# Designing a nanobody against a WD40 repeat protein

The target is a WD40 repeat domain-containing protein from the bacterial phylum Planctomycetota, and the sequence used here may be just one domain of it.

Target sequence: MAKGKLVQELKEPHSDTVFGLQFSPDSTQLASCAADKLVRVWDVESGREIRKFEGHTHHVLDVAWKPDGKQLVSAGADNVLKVWDMASGEQVRTIPAHSKQVTSLRFQGTSVNVVSCGGDAQVKMFNVDNGGNVRNFPNQGDFQYSVSLPKDGSLVAAGGQDSVIRIWGTNDGQLKKQITPPGPPVTAQAKAN

Starting nanobody (VHH) sequence: EVQLLESGGGLVQPGGSLRLSCAASGRTISNYDVAWFRQAPGKERELVSEILGRGITYYADSVKGRFTISRDNSKNTLYLQMNSLKPEDTAVYYCNADRVYGGQRFDYWGQGTLVTVSS

Here is the predicted structure of the unmutated complex.
Amino acid sequence: MAKGKLVQELKEPHSDTVFGLQFSPDSTQLASCAADKLVRVWDVESGREIRKFEGHTHHVLDVAWKPDGKQLVSAGADNVLKVWDMASGEQVRTIPAHSKQVTSLRFQGTSVNVVSCGGDAQVKMFNVDNGGNVRNFPNQGDFQYSVSLPKDGSLVAAGGQDSVIRIWGTNDGQLKKQITPPGPPVTAQAKAN
Amino acid sequence: EVQLLESGGGLVQPGGSLRLSCAASGRTISNYDVAWFRQAPGKERELVSEILGRGITYYADSVKGRFTISRDNSKNTLYLQMNSLKPEDTAVYYCNADRVYGGQRFDYWGQGTLVTVSS
């Protein structure tokens, strides 16, 4: 096993909280996103900034590489997903994905489909090449903080404020399982409305 | 039901300070996204500051460094500390609490409190 040691420190840090990081598919680049409203890309070997993407009007809460490594998608507290092109350095698309903050996103396998979740309790899938809403995953829950998919993209898992982990079939959108946390019941009154 | 009641507005000189309070009644708002908005004469309502999730805060550029949003869940109350006030801060300030749960949206607004900054 390799020992963990500091290999690199980035020289031009974000000016506020970093919310997300992801290595590019070939591991040569690192994407970051932060409360300073920026998405940035760094060369891993040199630690130098390659790209700085501006356009979000609120905190950027997550970022992910398109599987071909040529574009990025970012999730904002401004309720949108944005698609960025590495070659041009420009925004390609804004997807009005949610009605509240978008907190997390993950690609389905090596496809162009991204699954996102957010403060509107929604879990949705979008084609990032055309911006189309491919599928919604019905959720009777609360604020969602995180979404994940297995490598083959067959399932979608999401979790959030109510502490329930829900799992849907990606291709049929049907709820397959709920994992309820151990511990005391949630008693917040607003949930009764 | 949730009711939001703002207080603490008034007339203040430039450079002065005010602390706005928003008392929530009916139900707790501890799990809500909470925010202050303002609407100046002749302008559209704008977001001033908010607390998202479990403590992620946002400030509009025009107020960053001067205003501080906070909440006290034990008192079911949201606050806005406004320092170094400017005439441009004159507006009606509104409290907002917003949540989606169980497939439903719960979006509550206060009546507003007037802040006037003038000599």

The site on the target spans strands, which supply residues such as F19, K37, L61 and Y145, and loops, which supply H58, H59, K100, Q101, D120, D142 and F143, among others. Numbering runs sequentially along each chain and follows no antibody scheme. All structures and binding effects here are computed estimates that only experiments could confirm.

Each candidate adds mutations to the baseline, the best design so far. The first baseline is the starting nanobody, which the model cannot place on the target with confidence.

## The CDR2 and CDR3 loops

Candidate 1 carries L52T/Y58Q in CDR2, where neither original residue has contacts that can yet be assigned. It is predicted to bind worse than the baseline. Its placement is also uncertain, so no contact explains the difference, and both mutations are dropped.

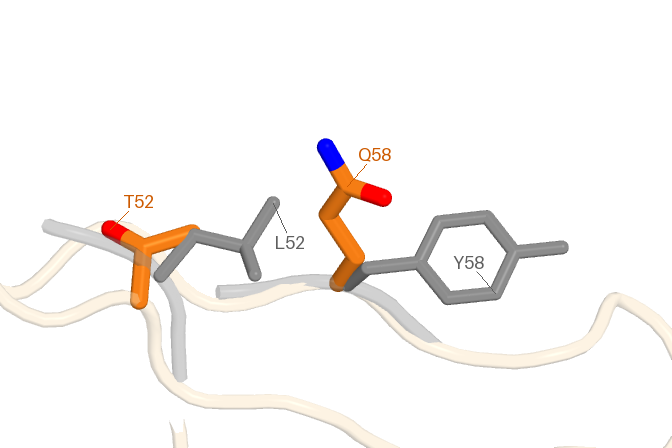
L52T/Y58Q, with the old binder overlaid on the new pose, old side chains in gray and new ones in orange; target residues, blue in other close-ups, are too distant to draw. Throughout, dashed lines are the polar contacts of just the one model drawn; the text follows the consensus of the predictions, so the two can differ.

Candidate 2 makes Y101V in CDR3, again replacing a residue with no assignable partner. It is more likely to bind, by the model, and becomes the baseline. The nanobody now has a defined pose, with V101 against target D142. A compact side chain may fit beside this loop where a tyrosine ring cannot.

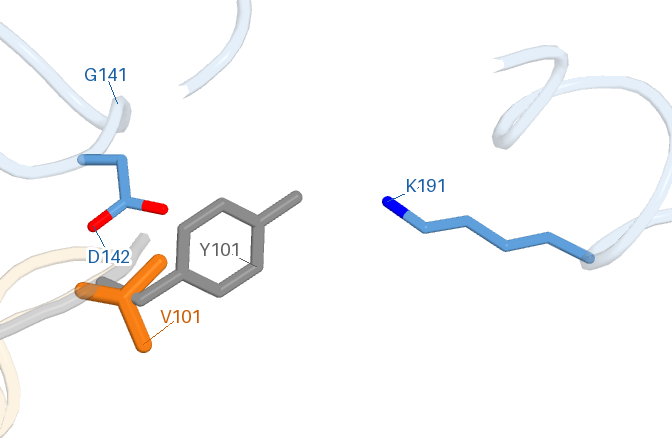
Y101V with target G141, D142 and K191.

Candidate 3 introduces I56Q/Y58T in CDR2. In the baseline, I56 rests on target F19, and Y58 lies against target H58 and H59. The pair is predicted to be strongly deleterious and is discarded. No reliable pose remains. Polar replacements probably cover these target rings poorly, although the effect cannot be divided between the two mutations.

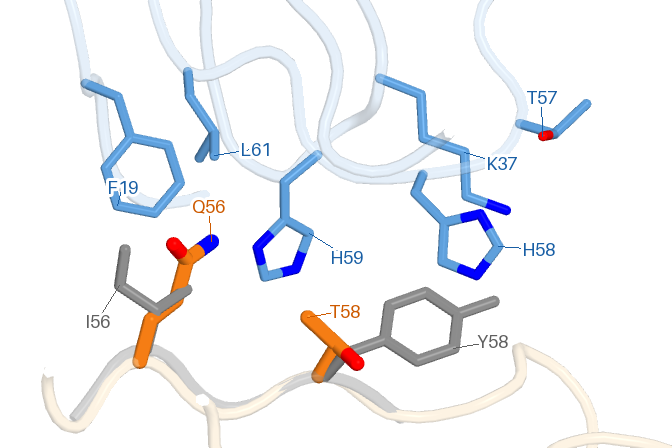
I56Q/Y58T overlaid on the earlier pose, near target F19, H58 and H59.

Candidate 4 combines G102A/R105V in CDR3. G102 shares a backbone-to-backbone hydrogen bond with target G141, while R105 leans on target K100 despite their like charges. This candidate is far inferior by the score, and its position on the target becomes uncertain. Alanine may disturb a backbone shape that glycine permits, or valine may give up useful packing. Removing an apparent charge repulsion does not guarantee a gain.

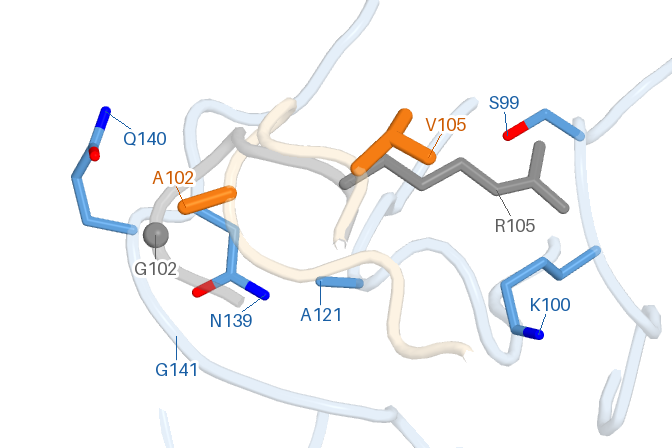
G102A/R105V overlaid on the earlier pose, near target S99, K100, Q140 and G141.

Candidate 5 makes Y58Q alone, replacing the ring that meets target H58 and H59. The mutation is predicted to destabilize the complex greatly, and the baseline stays. The model no longer settles on a pose. With position 58 isolated, the likely explanation is that flexible glutamine cannot supply the flat surface that tyrosine offers the histidines.

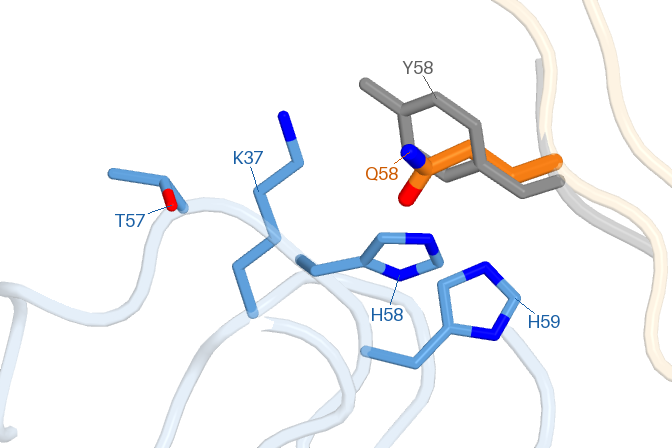
Y58Q with target K37, T57, H58 and H59.

## CDR1 and the surroundings of target K100

Candidate 6 carries N31L in CDR1, where the asparagine forms a hydrogen bond to target Q161. The change is predicted to be neutral and is not kept. Leucine packs against the same glutamine, which suggests that nonpolar contact roughly makes up for the lost bond.

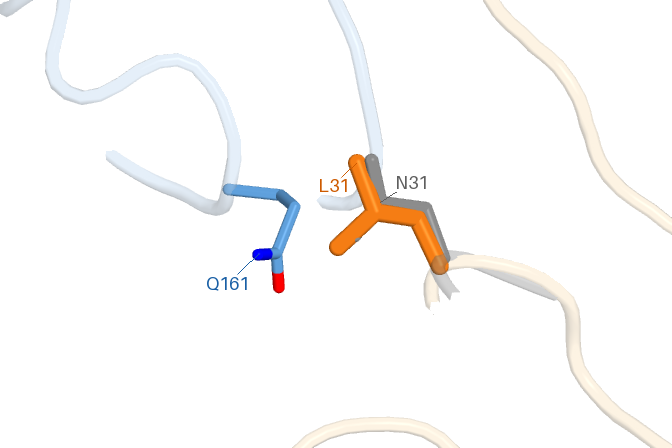
N31L beside target Q161.

Candidate 7 makes D33V, also in CDR1. The aspartate forms a salt bridge with target K100 and a hydrogen bond with target Q101. This candidate is much less likely to bind, by the model, and is set aside. It has no dependable pose, plausibly because a valine side chain can make neither polar interaction.

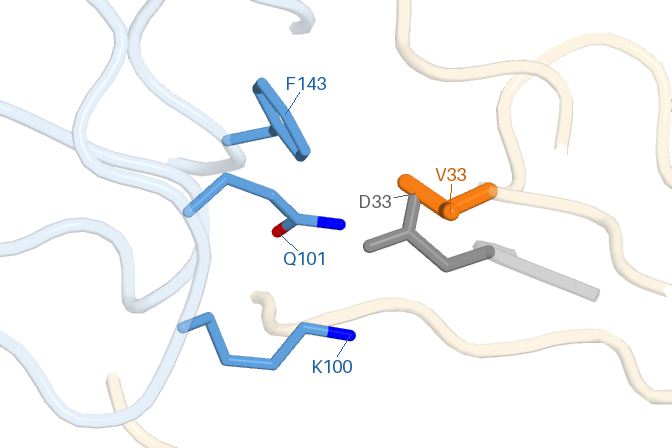
D33V with target K100, Q101 and F143.

Candidate 8 introduces D98E in CDR3, at another aspartate that forms a salt bridge with target K100. It is predicted to bind worse, so D98 stays. The model cannot place this variant confidently. Since glutamate keeps the charge but adds a methylene group, the interaction seems to depend on reach and geometry as well as charge.

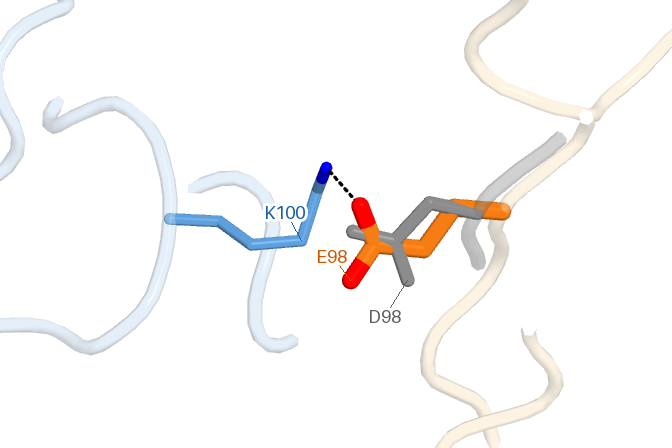
D98E beside target K100.

## Around target D142, Q101 and Q161

Candidate 9 pairs S30G/V101Y. S30 in CDR1 has no consistent target partner, and V101 in CDR3 touches target D142. The pair is predicted to be deleterious and is dropped. The pose is uncertain again, as it was when position 101 last held tyrosine. That agrees with a preference for valine, though S30G may also contribute.

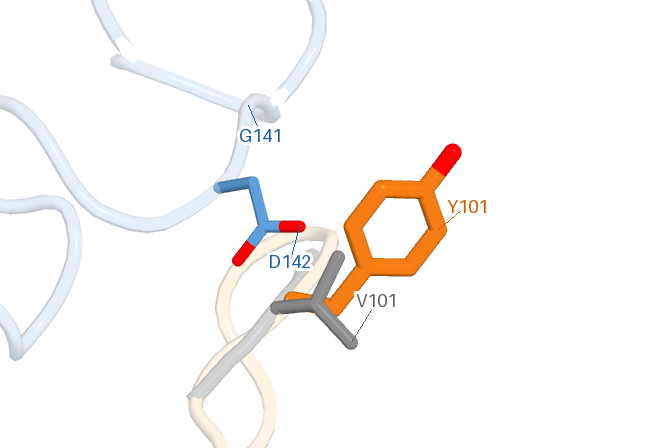
V101Y with target G141 and D142.

Candidate 10 carries L52I/F106Y. L52 in CDR2 sits against target Q101, whereas F106 in CDR3 makes no lasting contact with the target. The candidate is superior by the score, and both mutations join Y101V in the baseline. I52 still meets Q101, and Y106 still lacks a steady partner. The contacts do not explain the gain, and neither mutation can be credited alone.

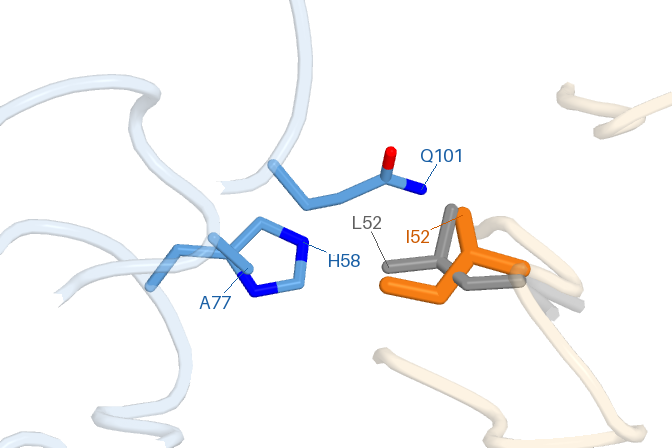
L52I with target H58, A77 and Q101.

Candidate 11 applies N31L to this new baseline, in which N31 only grazes target Q161. It is predicted to bind about as well, and the baseline is unchanged. Leucine now contacts target Q161 and Q189, but touching these flexible polar side chains apparently adds little.

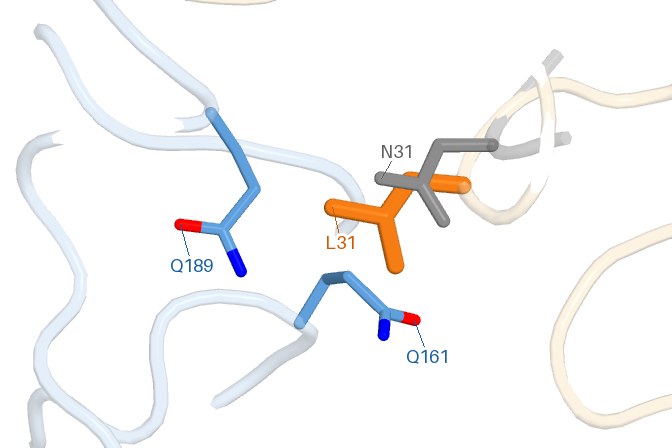
N31L with target Q161 and Q189.

## The target loops bearing H58 and K100

Candidate 12 combines T57H/V100Y. T57 in CDR2 makes a backbone hydrogen bond to target H59, and V100 in CDR3 rests on target D120. Together the mutations are predicted to destabilize the complex, and neither is kept. H57 only brushes H59. Y100 gains a hydrogen bond to target S99 and packs against K100 and D120, while binder R105 loses its contact with K100. The new interactions may not repay those lost, but the responsible mutation is not isolated.

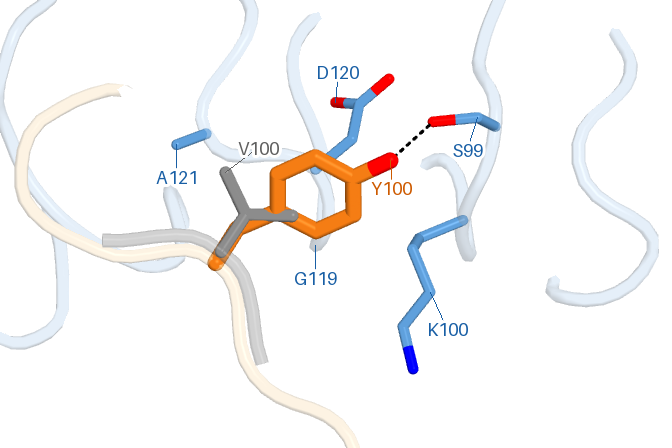
V100Y with target S99, K100, G119, D120 and A121.

Candidate 13 makes D98R/R105S in CDR3. Both original residues lie against target K100, with D98 forming a salt bridge to it and R105 also hydrogen bonding to the backbone of target S99. The candidate is predicted to bind far worse and is discarded. No trustworthy pose emerges. Reversing the charge beside K100 probably turns attraction into repulsion, and the short serine may also forfeit the contacts of R105.

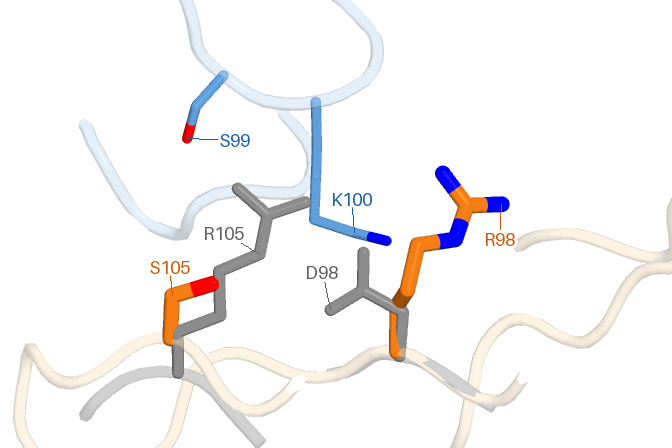
D98R/R105S overlaid on the earlier pose, near target S99 and K100.

Candidate 14 introduces Y58N, replacing the CDR2 ring that lies on target H58 and H59. It is inferior by the score, so tyrosine remains. Asparagine touches H58 and forms a hydrogen bond with it, but no longer packs against H59, and binder R105 loses its packing on target K100. As with glutamine, an amide appears to be a poor substitute for the broad ring.

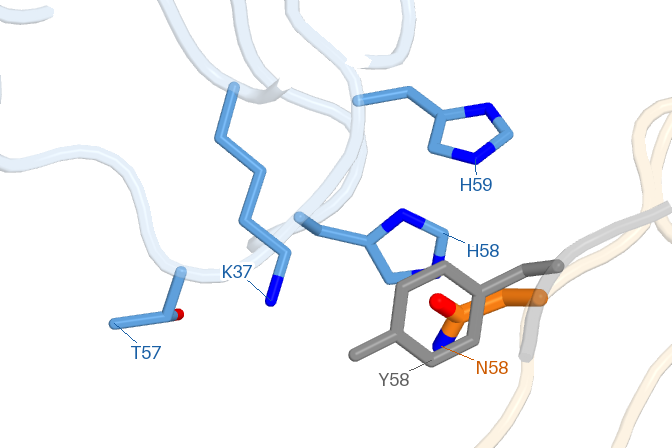
Y58N with target K37, T57, H58 and H59.

## CDR2 and the surface around target Q101

Candidate 15 carries N31L/I52F. N31 makes only glancing contact with target Q161, and I52 rests on target Q101. The pair is predicted to stabilize the complex greatly, and both mutations enter the baseline. L31 still only skims Q161, but F52 reaches target H58, H59, L61 and A77 as well as Q101. Elsewhere, binder D33 gains packing against target F143, and binder D98 gains a backbone hydrogen bond to target K100. Because N31L alone is neutral on the same baseline, I52F is the likely source of the gain. Its ring seems to fill space that isoleucine leaves open.

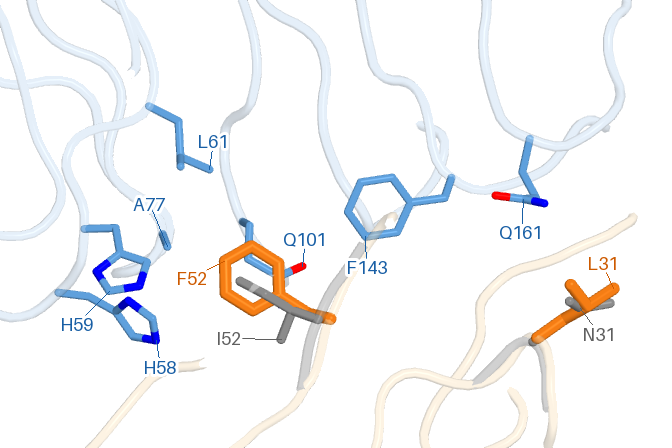
N31L/I52F with target H58, H59, L61, A77, Q101, F143 and Q161.

Candidate 16 makes F52W/R54V in CDR2. F52 spans the patch just described, and R54 lies against target Y145. This candidate is less likely to bind, by the model, and is not adopted. W52 keeps target L61 and Q101 and reaches F143, but leaves H58, H59 and A77. V54 still touches Y145 and adds a backbone hydrogen bond to it, while binder T57 and D98 lose their backbone bonds to target H59 and K100. Tryptophan may be too bulky to sit as phenylalanine does, although R54V could share responsibility.

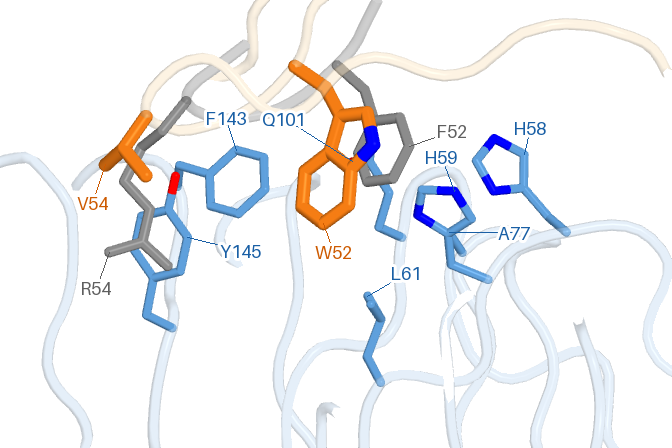
F52W/R54V with target H58, H59, L61, A77, Q101, F143 and Y145.

## The interface as a whole

The best design overall is candidate 15, which differs from the start by N31L/L52F/Y101V/F106Y. It is predicted to bind far better than the starting nanobody, and its interface is modelled with confidence.

Final sequence: EVQLLESGGGLVQPGGSLRLSCAASGRTISLYDVAWFRQAPGKERELVSEIFGRGITYYADSVKGRFTISRDNSKNTLYLQMNSLKPEDTAVYYCNADRVVGGQRYDYWGQGTLVTVSS

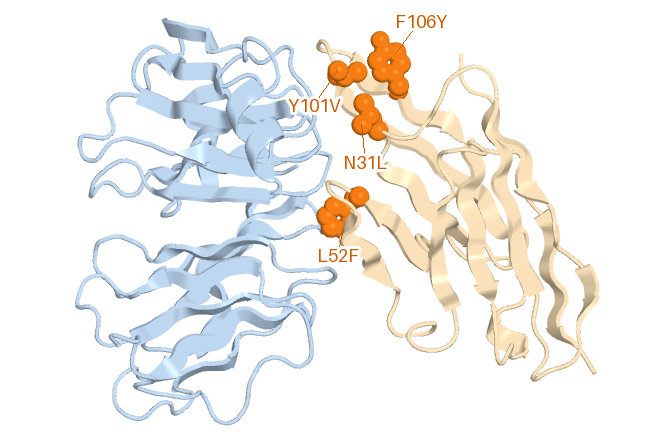
The whole final complex, with the target in pale blue, the binder in pale orange and side chains that differ from the start as orange spheres.

The predictions favor aromatic packing around target H58 and H59, with phenylalanine at binder position 52 and tyrosine at 58. Nearby, binder I56 covers target F19 and T57 bonds through its backbone to H59, though neither is tested alone. Around target K100, they favor short acidic side chains, namely aspartates at binder positions 33 and 98. Beside the target loop from Q140 to D142, they favor compact valine over tyrosine at 101. Support for keeping binder V100, G102 and R105 comes only from paired mutations.

In the final model, binder D61, K64 and R99 also form salt bridges with target K37, D16 and D142, respectively, and binder E50 hydrogen bonds to target H58, but no candidate tests these positions. Binder position 31 accepts either asparagine or leucine.

The predictions argue against replacing the ring at 58 with a smaller polar group, removing the acid at 33, or lengthening the one at 98. With less certainty, they also disfavor a positive charge at 98, tyrosine at 100 and a ring as large as tryptophan at 52.